# Varying a nanobody against a Spirochaetales SCP2 domain

The site on this SCP2 domain-containing protein from Spirochaetales posed a problem of mixed chemistry. Its helices and loops placed methionine, valine and proline close to arginine, lysine and aspartate. A binder had to cover nonpolar surface without stripping water from charged groups and leaving them unpaired.

Target sequence: MDEKLMYLGKSWRDEGLKLLQSEIDPQKMHNVTTSMVDIYEHGPEGKEFFLFLKCEDGKVVTFETGEVPAPEAEFIIRGPYSVFASITRGELSSTRALMTGKLRLKGNMAKAVRLAPLADRVNKVLSMIPTDYREV

Starting nanobody (VHH): DVQLVESGGGLVQAGGSLRLSCAASGFTFSSYHMFWGRQAPGKGREWVSEIPPDGSRTYYASSVKGRFTISRDNAKNTLYLQMNNLKPEDTALYYCVKLAEYDGMLHLVWGQGTQVTVSS

Predicted starting complex, target first:
């Protein structure tokens, strides 16, 4: 029976970075240089969490998770923990989440719209991790 | 000018199939997330399906999942919707849709639509 890793936990983050660096083709990330941070509201025990990602020329160079405070980033995306979990699981696209107002963005909206599909590619890779999403 | 021209609609009996196409021009099609929407008579517009530029994850409304397949050919600037096992409730005007941004605000750009009519 495969052990599930706690979502946004240290082991989950370590496996995520490994997968992101091995599974993501920089060219399919359009050789982007950017950084983004997701702020997960109303997480387990009422806490806020973050997920930080930095790409240079399409390569994932930094991937960090933890409890707030979060690193600064070009894009700051804030919303409910459950919404971000749904995106990772492939139940909701990042594009629709932005379009419907389920996530709130600080950063250039035009650029964010073009980059949202890349976020879905990242989440597809992260969804390969056997994950306990802690939805209690 | 952004143009989205749908085709492939028609009259079909329940259980039948249709393939819709959308010819896109006026933007870099291969860079954009694309949608199919529809509007049944007397009802509001409904999201049907969506596909990112690289096809990495496709999404469907629950009412069409398992029956409809979205796809794209970026070399031909064309979006497709394969519709199988059609039901009378699928009768609608079907639209190709692109997300756009003006002055920090999100907008949708809709095509003219192609009519699909499913008889019982």
């Amino acid at each position: 029976m495969d052990e599930k890793l706690m979502y946004l936990g240290k082991s989950w983050r370590d496996e995520g970075l490994k997968l992101l660096q091995s599974e993501i083709d920089p060219q399919k990330m359009h050789n982007v240089t950017t950084s983004m941070v997701d702020i997960y509201e109303h997480g387990p025990e009422g806490k806020e969490f973050f997920l930080f990602l930095k790409c240079e020329d399409g390569k994932v160079v930094t991937f960090e998770t933890g409890e707030v405070p979060a690193p600064e980033a070009e894009f700051i995306i804030r919303g409910p923990y459950s919404v971000f979990a749904s995106i990772t699981r492939g139940e909701l696209s990042s594009t629709r989440a932005l379009m419907t107002g389920k996530l709130r963005l600080k950063g250039n909206m035009a650029k964010a719209v073009r980059l949202a599909p890349l976020a879905d590619r990242v989440n597809k890779v992260l969804s390969m991790i056997p994950t306990d999403y802690r939805e209690v | 000018d952004v143009q989205l021209v749908e085709s492939g609609g028609g009259l079909v009996q329940a259980g039948g199939s249709l393939r819709l196409s959308c010819a896109a021009s006026g933007f870099t099609f291969s860079s954009y997330h694309m949608f199919w929407g529809r509007q049944a008579p007397g009802k509001g517009r409904e999201w049907v399906s969506e596909i990112p530029p690289d096809g990495s994850r496709t999404y469907y409304a629950s009412s069409v999942k398992g029956r409809f397949t979205i796809s794209r050919d970026n070399a031909k600037n064309t979006l497709y919707l394969q519709m199988n096992n059609l039901k009378p409730e699928d009768t609608a005007l079907y639209y190709c849709v692109k997300l756009a941004e003006y002055d920090g605000m999100l907008h949708l750009v809709w095509g003219q639509g192609t009519q699909v009519t499913v008889s019982s």

Residues were numbered sequentially along each chain, not by an antibody convention. Each candidate was compared with the parent sequence, meaning the best design up to that point. All structures and outcomes came from comparing computed models of the interface, not from measurement.

## E101S

E101S, applied to CDR3 of the starting nanobody, yielded a binder predicted to hold the target more tightly. Glutamate had rested against target M109 and A110. Serine kept the M109 contact and formed a hydrogen bond to the backbone of A110. A small hydroxyl-bearing side chain plausibly suited this uncharged stretch of helix better than a carboxylate, which is costly to remove from water.

The effects also spread. Binder Y32 met target V113, binder H33 shifted its packing from target T95 to A116 and P117, and binder E50 lost its salt bridge with target R96. S101 was carried forward.

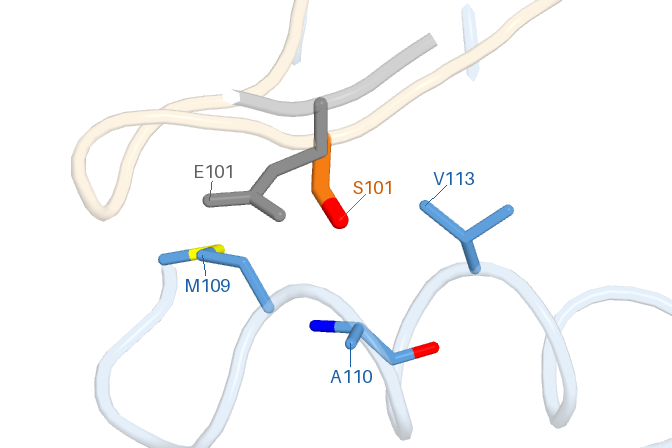
E101S beside target M109, A110 and V113, with the old side chain in gray, the new one in orange and target residues in blue. Dashes in these pictures mark polar contacts in a single prediction; some don't hold up in repeat predictions, and the text doesn't count them.

## R57S

The R57S candidate was set against the parent sequence, and its predicted binding was far inferior. From CDR2, arginine had donated hydrogen bonds to the backbone of target I87 and T88, bonded to S127, and lain against G90 and K124. With serine, the nanobody could not be placed reliably on the target, so no new contacts could be read. Serine was presumably too short to replace what arginine had supplied. R57 stayed.

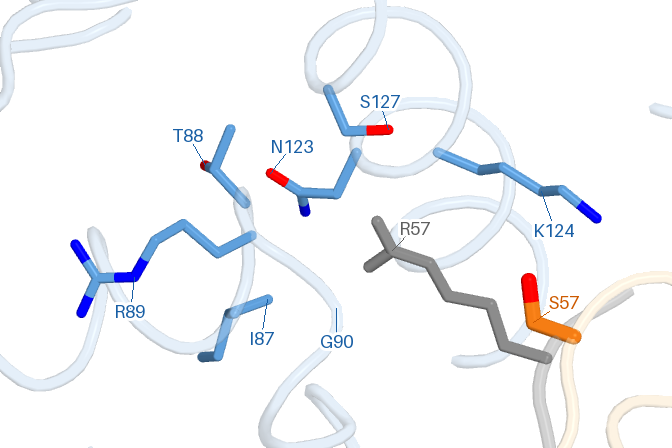
R57S with target I87, T88, G90, K124 and S127 among the surrounding residues.

## H33Q

Predicted affinity for the H33Q candidate went up. The CDR1 histidine had pressed against target A116 and P117 and hydrogen-bonded to D120, whereas glutamine only grazed these residues. Target D120 gained a hydrogen bond from binder Y59 instead, and binder R57 lost contact with target G90.

The thinner contacts at position 33 did not themselves explain the gain. One possibility was that replacing a rigid ring with a flexible amide let the neighboring side chains settle more favorably. Q33 entered the parent sequence.

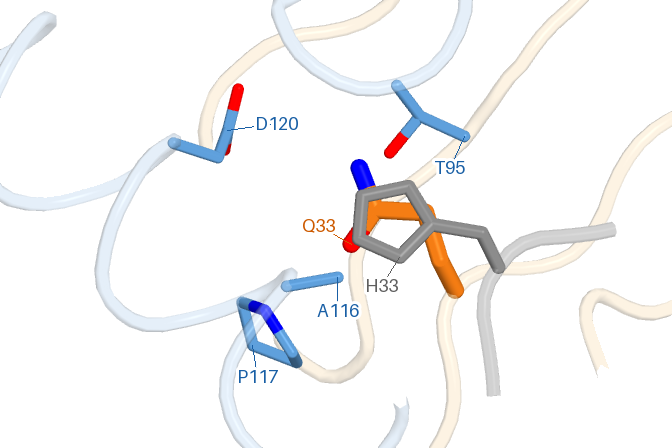
H33Q near target T95, A116, P117 and D120.

## Q33Y

For Q33Y, the predicted outcome was a loss of affinity. Tyrosine engaged the target more fully than glutamine had, lying against T95, A116 and P117 and hydrogen-bonding to D120 and the A116 backbone. Binder E50 also gained a hydrogen bond to target T95. However, binder Y59 lost its bond to target D120, and binder Y32 and F35 lost their respective contacts with target V113 and T95.

Both histidine and tyrosine had thus bonded to target D120 in models where binder Y59 did not, and both ranked below glutamine. This suggested that a ring here made its contacts at its neighbors' expense. Q33 was retained.

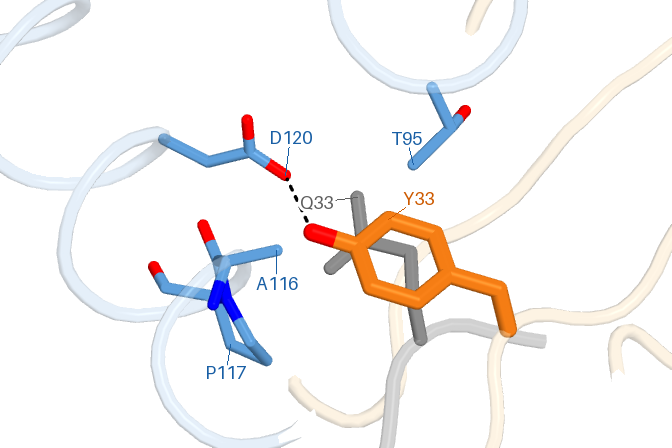
Q33Y near target T95, A116, P117 and D120.

## Y32F and G104D

Y32F and G104D, applied together, yielded a binder expected to be tighter than the parent sequence. In CDR1, phenylalanine leaned on target V113 as tyrosine had. In CDR3, glycine had scarcely reached target M109, while aspartate lay against it and hydrogen-bonded to its backbone. Binder Q33 also came into contact with target P117.

A carboxylate is a good acceptor for a backbone NH, which offered a plausible reason for the gain. Neither change was tested alone, however, so the credit could not be divided. Both were carried forward.

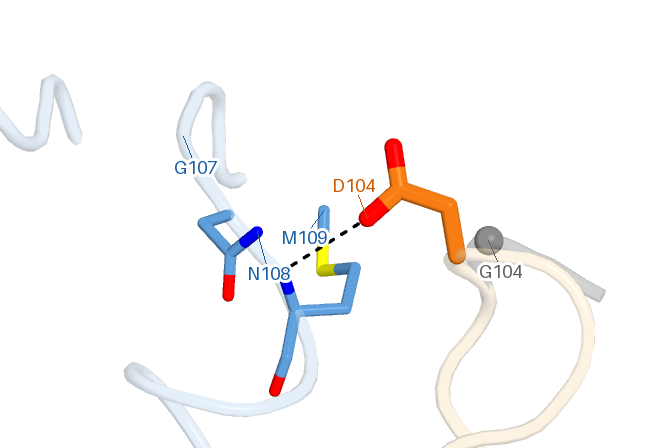
G104D alongside target G107, N108 and M109.

## Y59A

Compared with the parent sequence, the Y59A candidate showed far inferior computed binding. The CDR2 tyrosine had covered target loop residues G90, L92 and S93 and hydrogen-bonded to D120. Alanine made only glancing contact with target E91 and R96.

Packing was rearranged elsewhere too: binder F35 picked up target R96 and M99, for example, while binder L106 lost M99. A methyl group apparently could replace neither the broad ring nor its hydroxyl, and the new contacts did not compensate. Y59 was kept.

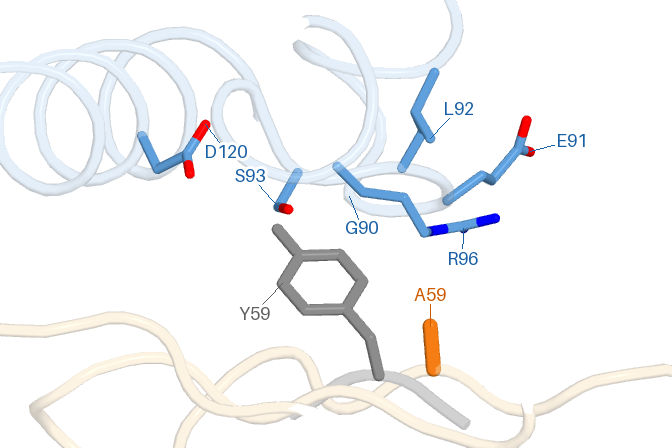
Y59A with target G90, E91, L92, S93, R96 and D120.

## S101W

Predicted affinity for the S101W candidate fell sharply. Serine had fitted against target M109 and A110, but the tryptophan variant gave no trustworthy bound arrangement. Since serine had also outperformed glutamate, the simplest inference was that this position had little room for a larger side chain. S101 remained.

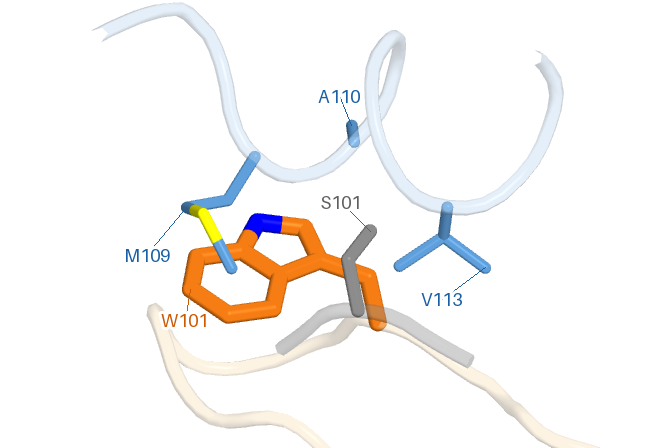
S101W beside target M109, A110 and V113.

## D104W

The prediction for D104W was a loss of affinity. Aspartate had both touched target M109 and bonded to its backbone. Tryptophan, despite its size, hardly brushed that residue, and its indole could not accept a hydrogen bond as a carboxylate does. The result suggested that polar pairing with the backbone mattered more here than hydrophobic bulk, even beside a methionine. The parent sequence kept D104.

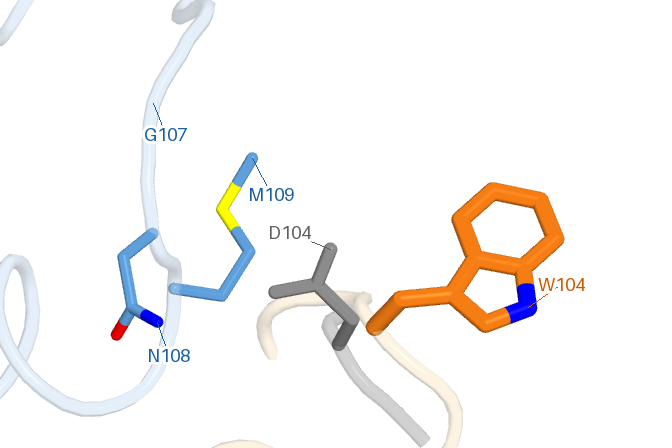
D104W alongside target G107, N108 and M109.

## S56E

S56E, introduced into CDR2, yielded a tighter binder in the prediction. Serine had simply rested against target K124. Glutamate preserved that contact and added a salt bridge to the lysine, probably because it offered both reach and a complementary charge. Binder D54 now sat close to the similarly charged target D120, but any repulsion was apparently outweighed. E56 joined the parent sequence.

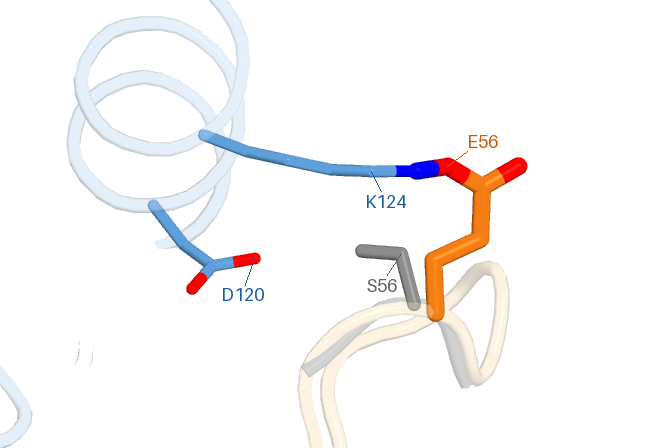
S56E near target D120 and K124.

## F32I

When the F32I candidate was set against the parent sequence, its modelled binding was much weaker. Phenylalanine had sat against target V113, which isoleucine only skimmed. Binder Q33 lost its hydrogen bond to target T95 and its contact with P117, and binder R57 lost a bond to the target N123 backbone, although binder L106 gained contact with target L98.

Tyrosine and phenylalanine had both reached target V113, so the position seemed to need an aromatic ring's length and shape as well as hydrophobicity. F32 stayed.

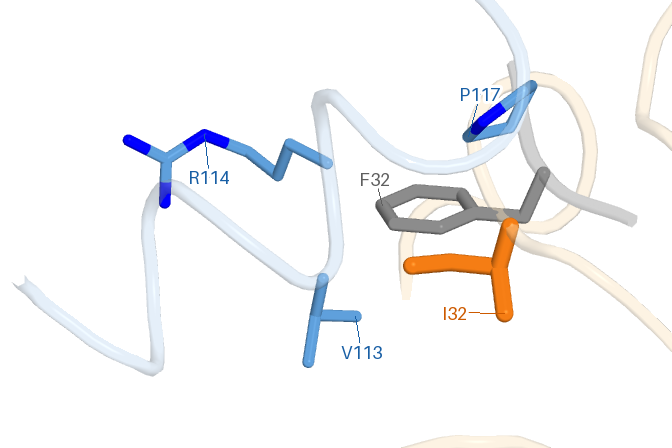
F32I with target V113, R114 and P117.

## L108F

Predicted affinity for the L108F candidate stayed about the same. Leucine and phenylalanine at this CDR3 position both lay against target M99, and no contacts changed elsewhere. The methionine apparently accommodated either nonpolar partner without rewarding the larger ring. The change was not carried forward.

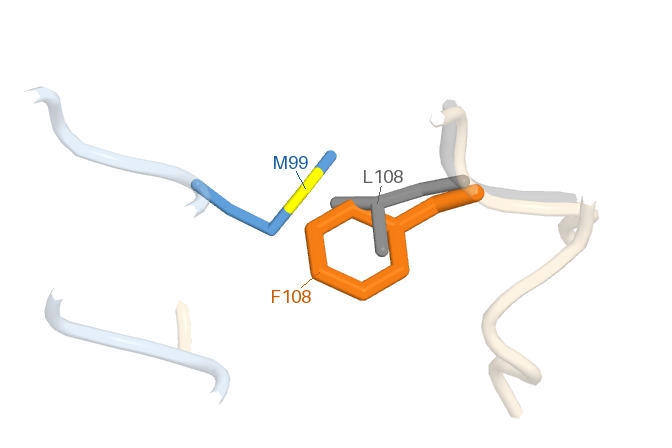
L108F next to target M99.

## L99E

For L99E, the computed outcome was a large loss of affinity. This CDR3 leucine had nestled among target T95, M99 and V113, and with glutamate no dependable complex emerged. The likely cause was a charge placed in a largely nonpolar patch, where it would have had to shed water without gaining a positive partner. L99 was retained.

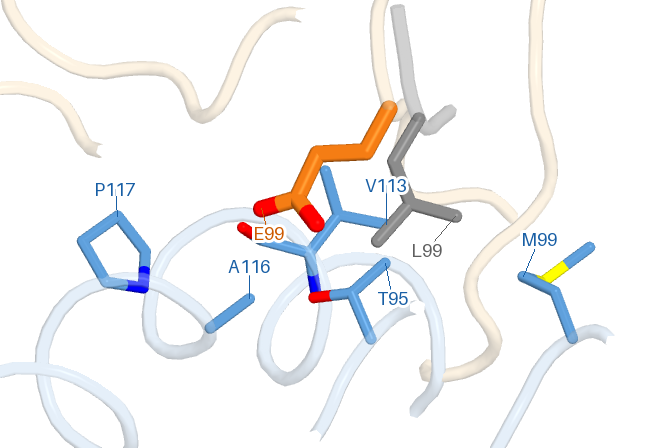
L99E laid onto the parent sequence's pose, with target T95, M99, V113, A116 and P117.

## P53A

P53A, applied to CDR2, yielded a binder predicted to be roughly equivalent to the parent sequence. Proline had touched target P117, whereas alanine made no consistent contact. Binder Q33 also lost contact with P117, and binder R57 and Y59 lost hydrogen bonds to the target N123 backbone and D120, respectively. Binder S31 gained one to target H30.

The contacts did not readily explain why these losses cost so little, a caution against treating any single modelled bond as essential. With no advantage to alanine, P53 remained.

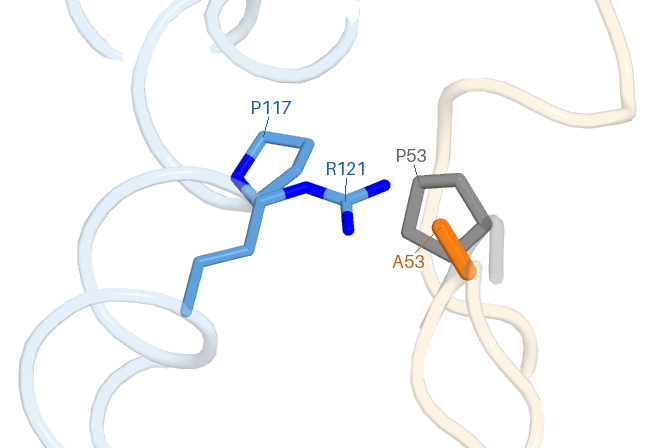
P53A near target P117 and R121.

## L108M

The L108M candidate was compared with the parent sequence, and its predicted binding was superior. Methionine lay against target M99 just as leucine had. Elsewhere, binder D54 lost a salt bridge with target R121, and binder R57 lost its bond to the target N123 backbone.

These contacts did not account for the gain. A flexible, unbranched side chain may have conformed to target M99 better than either leucine or phenylalanine. M108 was carried forward.

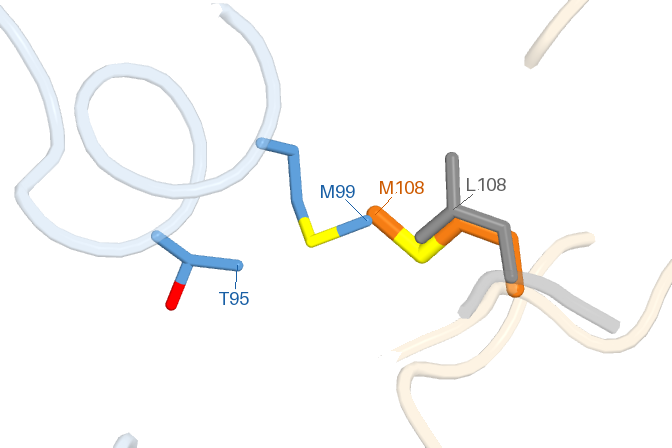
L108M next to target T95 and M99.

## R57W

Predicted affinity for the R57W candidate went down. Arginine had bonded to the backbone of target I87 and T88, formed a salt bridge with D120, and rested on N123 and K124. Tryptophan covered target D120, R121 and K124 but made none of those polar links. Binder D54 traded its salt bridge from target K124 to R121, binder E56 gained one with target K28, and binder E50 approached the like charge of target D120.

The penalty was milder than serine's, though in a different parent sequence. Bulk therefore seemed to replace part of arginine's role, but not its charge or backbone bonding. R57 was kept.

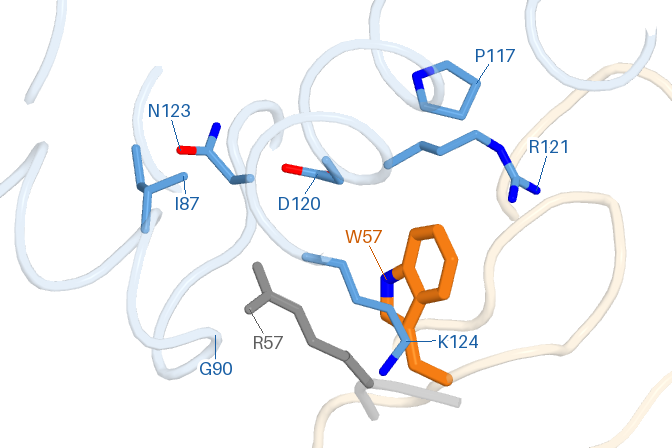
R57W among target I87, D120, R121, N123 and K124.

## The design with Y32F, H33Q, S56E, E101S, G104D and L108M

The best design overall combined these changes and was predicted, with a confidently modelled interface, to bind far better than the starting nanobody.

Final sequence: DVQLVESGGGLVQAGGSLRLSCAASGFTFSSFQMFWGRQAPGKGREWVSEIPPDGERTYYASSVKGRFTISRDNAKNTLYLQMNNLKPEDTALYYCVKLASYDDMLHMVWGQGTQVTVSS

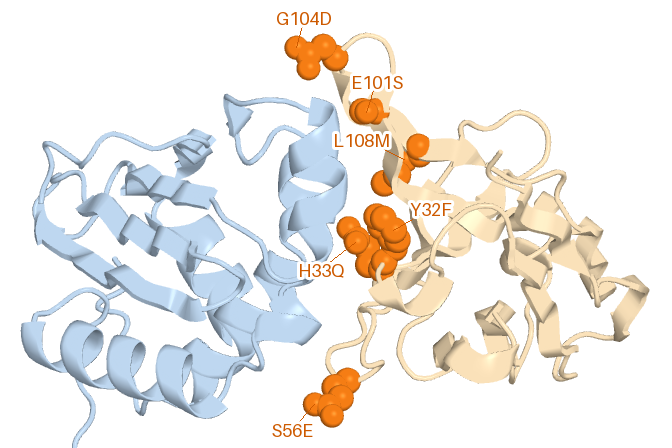
The whole final complex, with the target in pale blue, the binder in pale orange and side chains that differ from the start as orange spheres.

In CDR2, the predictions favored arginine at 57 to bond with the target I87 and T88 backbone, tyrosine at 59 to cover the adjoining loop, and glutamate at 56 opposite target K124. On the nonpolar surface around target M99 and V113, they favored a binder with an aromatic ring at 32, leucine at 99 and a flexible methionine at 108. Near target M109, a small serine at binder position 101 and a hydrogen-bond acceptor at 104 fared best. Binder position 33 did best with a lightly engaged glutamine, while 53 tolerated alanine.

The predictions argued most strongly against shortening binder residues 57 or 59, removing the ring at 32, putting a negative charge at 99 or crowding 101. They also disfavored rings at 33 and tryptophan at 57 or 104. Across the site, matching local shape and polarity was predicted to serve a binder better than adding bulk.